Side-chain changes in a nanobody modelled against a 3-hydroxyacyl-ACP dehydratase

The target is a 3-hydroxyacyl-ACP dehydratase from Flavobacteriales, a type of enzyme used in fatty acid synthesis. All structures and binding outcomes described here come from computation, not experiment.

Target sequence, possibly a single domain: MKNSRSFYQSRGITKTESGIEAELLFDAGHDLYRGHFPNNPITPGVCLIQSLNDLIEGEYQGKQIAEIRKCKFTAIHNPNEVPVVTAKLKVVELEYGIRVSGDVSDSNQTFLKYQATFK

Starting binder, a 123-residue nanobody: QVQLVESGGGLVQAGGSLRLSCAASGRLFGLATMGWFRQAPGKERESVAAIISVLRSTHYADSVKGRFTISRDNSKNTVYLQMNSLKPEDTAVYYCAAGLGLNWDDPGDYQYWGQGTQVTVSS

Backbone model:
Amino acid sequence: MKNSRSFYQSRGITKTESGIEAELLFDAGHDLYRGHFPNNPITPGVCLIQSLNDLIEGEYQGKQIAEIRKCKFTAIHNPNEVPVVTAKLKVVELEYGIRVSGDVSDSNQTFLKYQATFK
Amino acid sequence: QVQLVESGGGLVQAGGSLRLSCAASGRLFGLATMGWFRQAPGKERESVAAIISVLRSTHYADSVKGRFTISRDNSKNTVYLQMNSLKPEDTAVYYCAAGLGLNWDDPGDYQYWGQGTQVTVSS
């Protein structure tokens, strides 16, 4: 397994006809946080996006990320303060792939608003 | 400690080709945005090309589109810049950079930089 994805785990994946919901558990002790930032861990935006791309590609076999249409970071994610977040993604089938929209949040705030296409 | 080491620079005639390599040492994550920048004497450093892994996208400055190709070998943690149809104005020191940002052409999105490799294109 490549080290690039050891920074989180997913659990409780629920897949329905309308989309996917999952918990994402971020590891505040992961080496990436030493450089981002010392004594102030902030989850990089690429890591949040990759966790969603992984979730979709793992549950929709044969689909690969084609385009990120919206990527808005609405709060800073500190894995010490918020080790578990929820991804809630609506998935719509298209002629040439799928369109995915939703967010990453906890009970208090949204961290990322996300729209993407996979094909 | 993360280190980036460029290689493959040299002297080439206009119209020629070179392939630059950027080998990463240390614990570089496969999610890093990897970019090439260049700086000619007396000029500002400018973006050349980048791979944003999370988007599976490649990006190029208008001045090099169609001539340069960036690629990545994750098993070797190495990024390449294939430079074809070289022009004298491509003469510069080329820098490899790595970061966790999404703005491919912003040097501020890159936390790690190589020492650079000289490319000289003669007419």

The site comprises a helical stretch from Gly45 to Asn53, neighbouring loops bearing Phe7, His36 and Pro44, and a strand edge around Ile65, Ile68 and Cys71. The binder meets it with Leu31 in CDR1, Val54, Leu55 and Arg56 in CDR2, and Leu100 and Leu102 in CDR3. Numbering is sequential along each chain and follows no antibody scheme. Each candidate is compared with the template, the best design so far.

The first candidate is Gly101Glu/Leu102Gln. Binder Gly101 grazes target Val46, while Leu102 rests on Val46 and Phe73. Predicted binding is level with the template, which is retained. Glu101 brushes target His36, Gly45 and Val46, and Gln102 lies against Ile49 and Phe73. Binder Leu28 and Leu100 also gain contacts, which may offset the cost of placing a polar amide among hydrophobic residues.

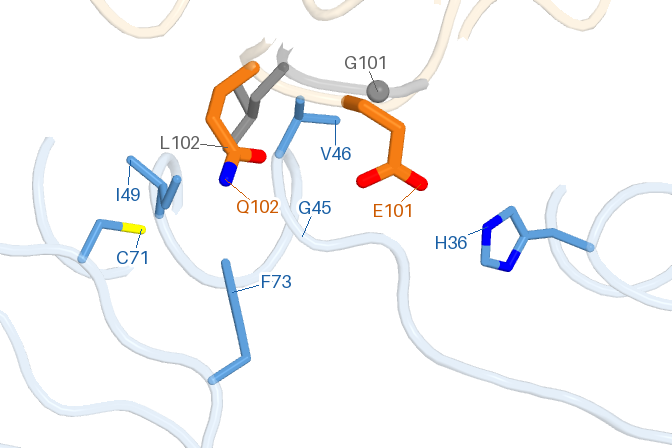
Gly101Glu/Leu102Gln near target Val46, Ile49 and Phe73, with old side chains gray, new ones orange and target residues blue. Each close-up shows one of several predicted models, with close polar atoms joined by dashes; only those that persist from model to model count as bonds in the text.

Leu55Phe/Leu102Ile alters the leucines that meet target Ile68 and the Val46 and Phe73 pair, respectively. The modelled association seems to hold, and the template stays. Phe55 still lies on Ile68, while Ile102 moves to target Cys71. The larger ring finds no additional partner, so the candidate appears to trade one hydrophobic fit for another.

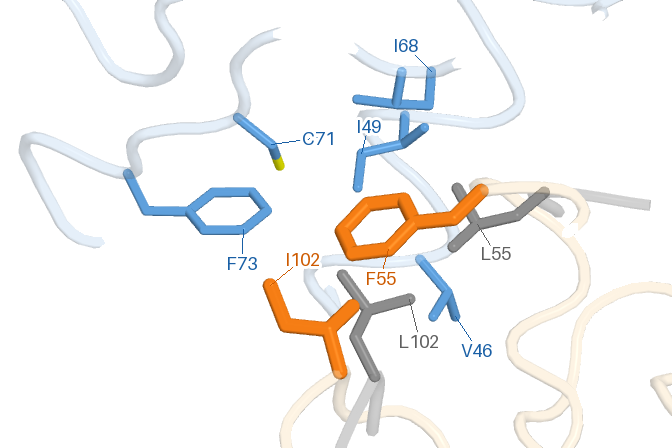
Leu55Phe/Leu102Ile with target Val46, Ile68, Cys71 and Phe73.

In Arg56Lys/Leu100Glu, the outgoing arginine lies against target Ile65 and the leucine against Pro44 and Val46. This candidate is predicted to underperform the template by a wide margin and is set aside. No reliable pose emerges. Burying a carboxylate against nonpolar residues could be costly, but that effect cannot be separated from the lysine's.

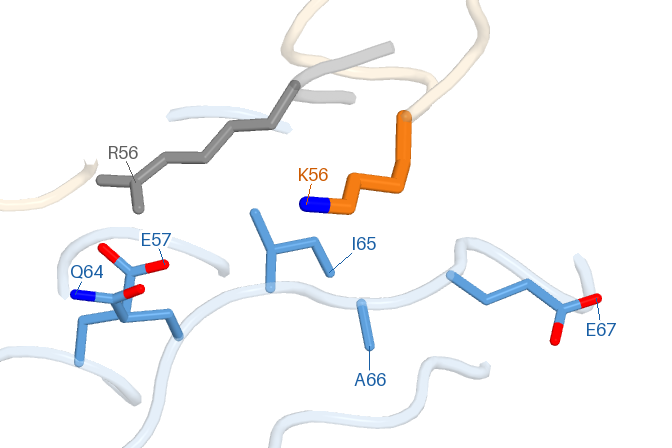
Arg56Lys, one of the two changes, near target Glu57, Gln64 and Ile65.

Leu55Val/Asp109Gln shortens the side chain on target Ile68 and replaces a CDR3 aspartate that has no lasting contact. The candidate is expected to bind about as tightly as the template and is not adopted. Val55 still reaches Ile68, and Gln109 remains unengaged, suggesting that a small hydrophobic group suffices at position 55.

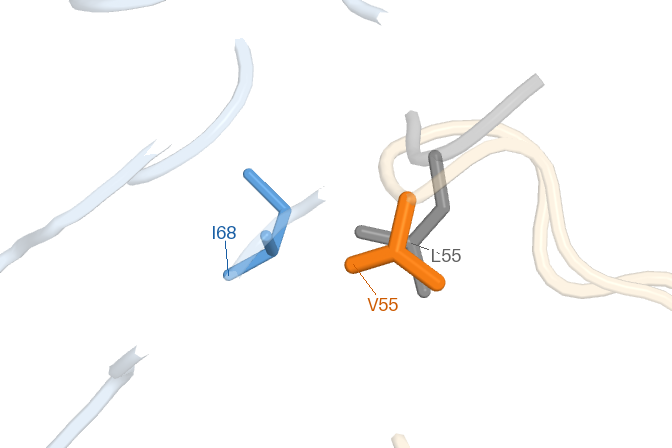
Leu55Val beside target Ile68.

Phe29Tyr/Leu102Arg changes a CDR1 ring with no persistent contact and the leucine on target Val46 and Phe73. Computed binding falls sharply, leaving the template in place. The complex cannot be modelled with confidence. A long, charged arginine plausibly suits this hydrophobic patch poorly, although the tyrosine is not ruled out here.

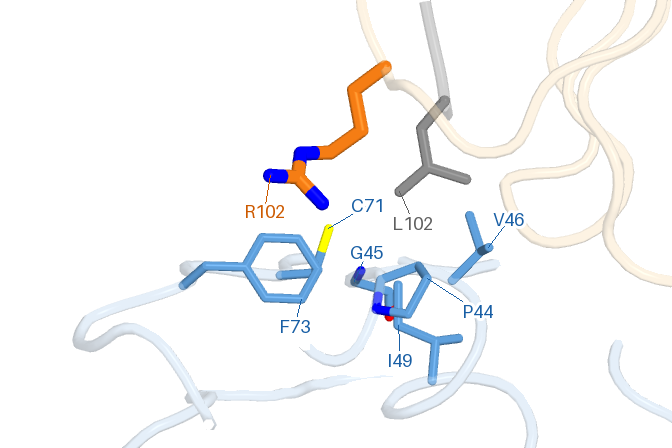
Leu102Arg near target Val46, Ile49, Cys71 and Phe73.

Val54His/Arg56Met falls entirely within CDR2. Val54 nestles against target Val46, Ile49 and Gln50, with a backbone hydrogen bond to Asn53, and Arg56 meets Ile65. The predicted association deteriorates greatly, and both changes are dropped. No dependable pose is found. A polar ring may not fit the valine's close quarters, though methionine could also be responsible.

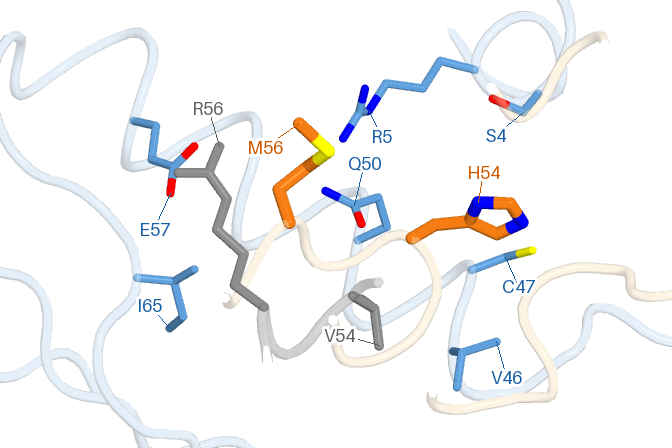
Val54His/Arg56Met near target Val46, Gln50, Glu57 and Ile65.

Phe29Tyr/Gly101Asp replaces the unengaged phenylalanine and the glycine that skims target Val46. Its modelled binding parallels the template, which is kept. Tyr29 makes no lasting contact, Asp101 only skims Val46, and binder Leu102 picks up target Ile49. Since tyrosine is tolerated here, Leu102Arg becomes the likelier cause of the earlier loss.

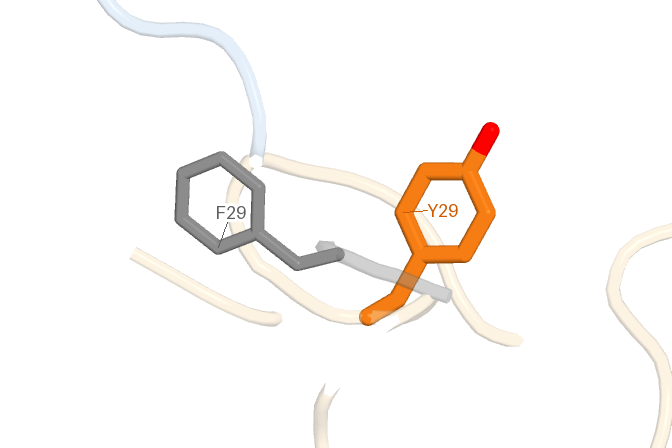
Phe29Tyr, with the old binder laid onto the new pose and no target residue close enough to draw.

Leu55Val/Leu102Ile again changes the leucine on target Ile68 and the one on Val46 and Phe73. The candidate is predicted to bind more tightly and becomes the template. The pose shifts, bringing Val55 onto target Glu67 and Ile68, and Ile102 onto Ile49 and Cys71. Binder Arg27 reaches target Asp31, while Leu100 gains target His36 and a main-chain hydrogen bond with Val46. Each change made little difference in an earlier pairing, so the two compact, β-branched side chains may act together to let the loops settle.

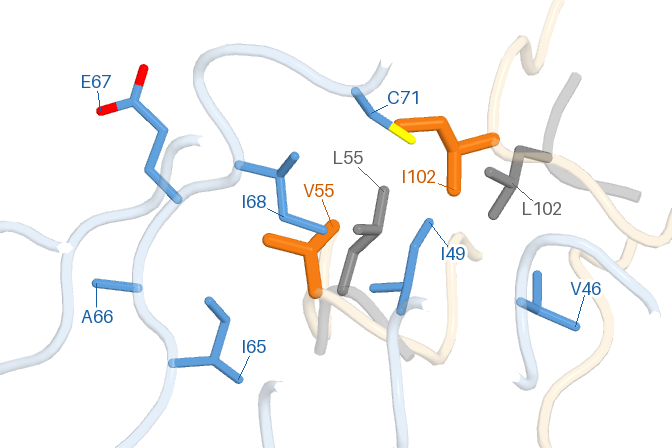
Leu55Val/Leu102Ile with target Ile49, Glu67, Ile68 and Cys71.

Leu31Ile/Ile102Leu alters the leucine now on target Phe7, Val46 and Gln50, and reverts the isoleucine on Ile49 and Cys71. Predicted binding drops steeply, so the template stands. In a shifted pose, Ile31 loses Val46 and Leu102 returns to Val46 and Phe73. Binder Arg56 gains a hydrogen bond to the target Ile65 backbone, but Arg27 loses its salt bridge to Asp31, and Val55 leaves Glu67. Both changes are to isomers, so shape evidently matters at one or both positions.

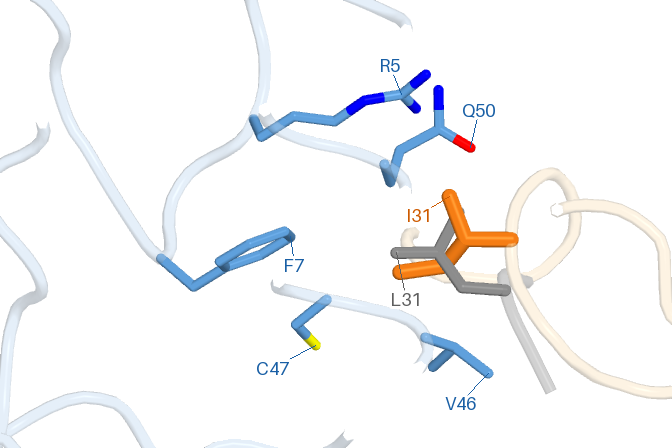
Leu31Ile near target Phe7, Val46, Cys47 and Gln50.

Arg56Glu/Gly101Ile removes an arginine that now forms a salt bridge with target Glu57 and lies on Ile65, along with the glycine close to Val46. The modelled association weakens severely, and neither change is kept. There is no trustworthy pose. Glu56 might repel target Glu57, or a branched residue at 101 might distort CDR3.

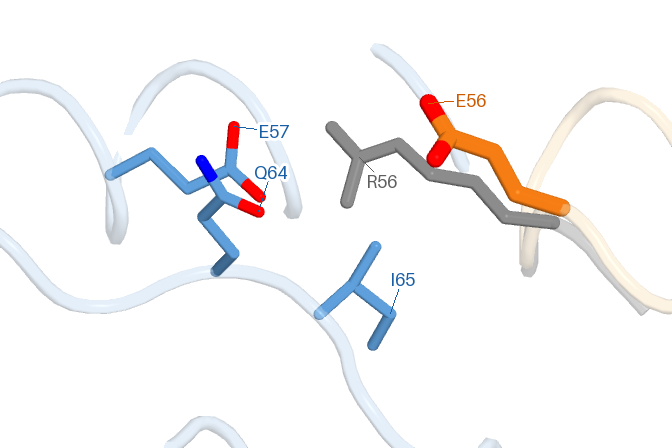
Arg56Glu, laid onto the earlier design's pose, near target Glu57, Gln64 and Ile65.

In Arg27Glu/Leu100Gly, the outgoing arginine pairs with target Asp31. The leucine covers target His36, Pro44 and Val46, and its backbone hydrogen-bonds to those of Gly45 and Val46. The candidate is predicted to outperform the template and replaces it. Glu27 rests on target His30, and Gly100 keeps both backbone bonds, although binder Val55 loses Glu67. The main chain at position 100 therefore seems more important than the leucine side chain. The contacts do not explain the gain, and neither change can be credited alone.

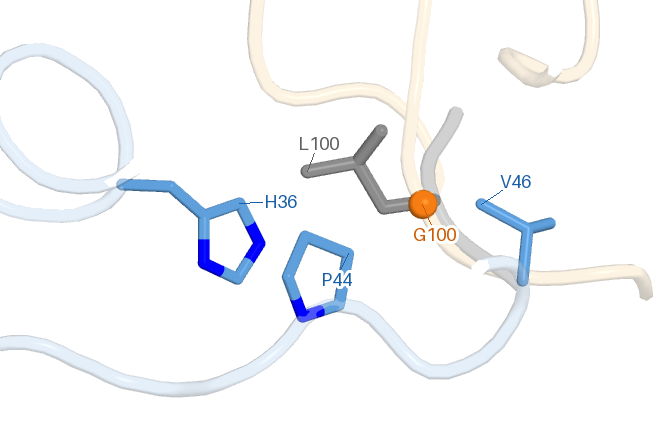
Leu100Gly beside target His36, Pro44 and Val46.

Leu28Val/Ile102Val shortens a CDR1 leucine with no stable contact and the isoleucine on target Ile49 and Cys71. The candidate is expected to bind less tightly and is discarded. Val28 gains target Leu32, but Val102 only grazes Val46, Ile49 and Phe73, and binder Arg56 loses its salt bridge. Valine is probably too short to fill the space at 102.

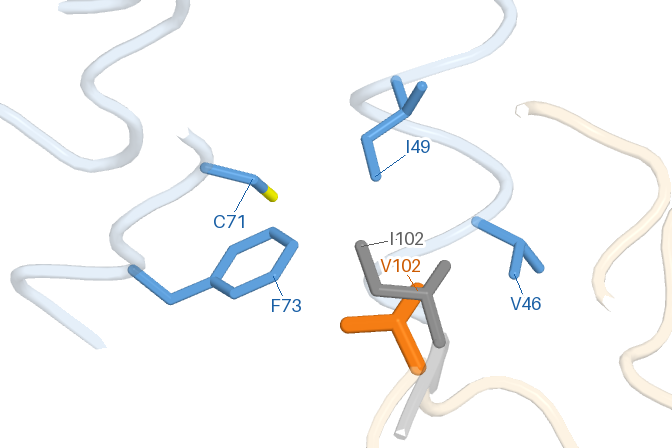
Ile102Val with target Val46, Ile49, Cys71 and Phe73.

Val55Lys/Arg56Leu replaces the valine on target Ile68 and the arginine, which pairs with Glu57 and now lies against Gln64. Computed binding is far lower, and the template is unchanged. No credible pose is obtained. A charge may be unwelcome on Ile68, where leucine, phenylalanine and valine are all accommodated, but Leu56 could contribute too.

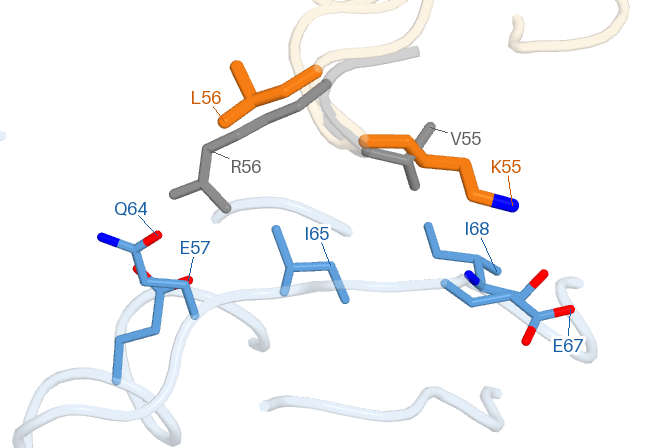
Val55Lys/Arg56Leu, laid onto the earlier design's pose, near target Glu57, Gln64 and Ile68.

Thr33Val/Arg56Lys changes a CDR1 threonine at the fringe of target Val46 and the same arginine on Glu57 and Gln64. The predicted association deteriorates markedly, so the template remains. The pose is again unresolved. Lysine has now featured in two large losses, suggesting that positive charge alone is insufficient at 56, although removing the threonine hydroxyl could also matter.

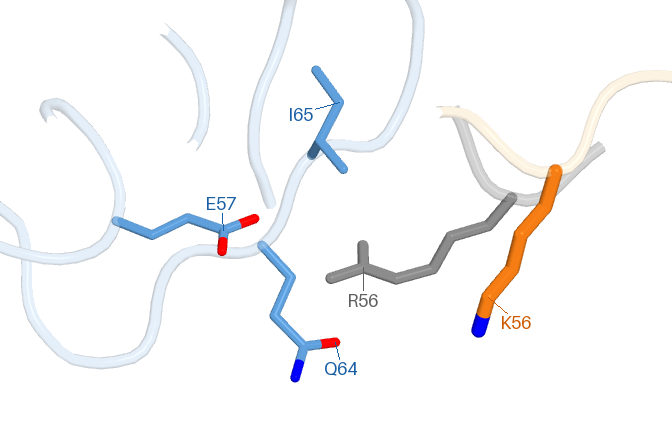
Arg56Lys with target Glu57, Gln64 and Ile65.

Arg56His changes only the arginine that bridges to target Glu57 and touches Gln64. Its modelled binding outperforms the template, and the change is carried forward. His56 makes just a glancing contact with target Ile65, so the salt bridge is dispensable and the contacts do not account for the gain. A compact ring may suit the loop better than the flexible or aliphatic replacements, though those were never tested alone.

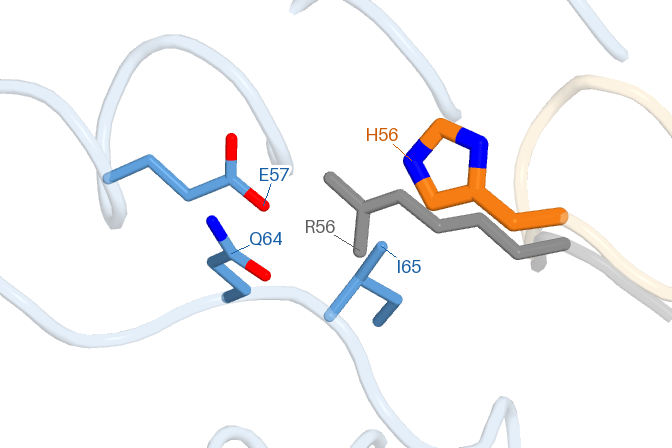
Arg56His near target Glu57, Gln64 and Ile65.

The best design overall carries Arg27Glu/Leu55Val/Arg56His/Leu100Gly/Ile at 102 in place of leucine. It has a confidently modelled interface and is predicted to bind far better than the starting nanobody.

Final sequence: QVQLVESGGGLVQAGGSLRLSCAASGELFGLATMGWFRQAPGKERESVAAIISVVHSTHYADSVKGRFTISRDNSKNTVYLQMNSLKPEDTAVYYCAAGGGINWDDPGDYQYWGQGTQVTVSS

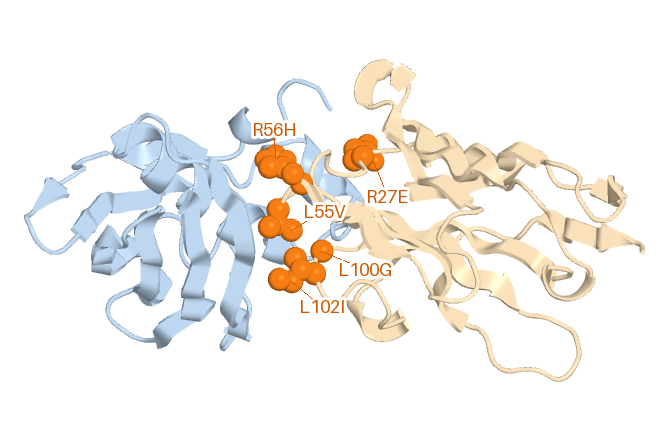
The final complex, with the target pale blue, the binder pale orange and side chains differing from the start as orange spheres.

The predictions favor a binder that surrounds target Val46 and Ile49 with well-fitted hydrophobic groups. Binder Leu31 covers Phe7, Val46, Cys47 and Gln50, while Val54 meets Val46 and Ile49 and hydrogen-bonds through its backbone to Asn53. Val55 and Ile102, favored as a pair, extend this surface to target Glu67, Ile68 and Cys71. Position 100 needs a backbone able to bond with target Gly45 and Val46, for which glycine suffices, and binder Phe29 now covers His36, Pro44 and Val46. At the rim, binder Glu27 lies on target Asp31 and Arg34, Val2 on Gly35 and Gln111 on Phe37, while Tyr112 rests on His36 and hydrogen-bonds to the Gly35 backbone. Histidine is the preferred residue tried at 56.

The predictions disfavor arginine or valine at 102, lysine at 55, glutamate at 100, histidine at 54, isoleucine at 31 or 101, valine at 33, and lysine, methionine, glutamate or leucine at 56. Each of these cautions rests on paired changes, so it is less certain than the preference for His56.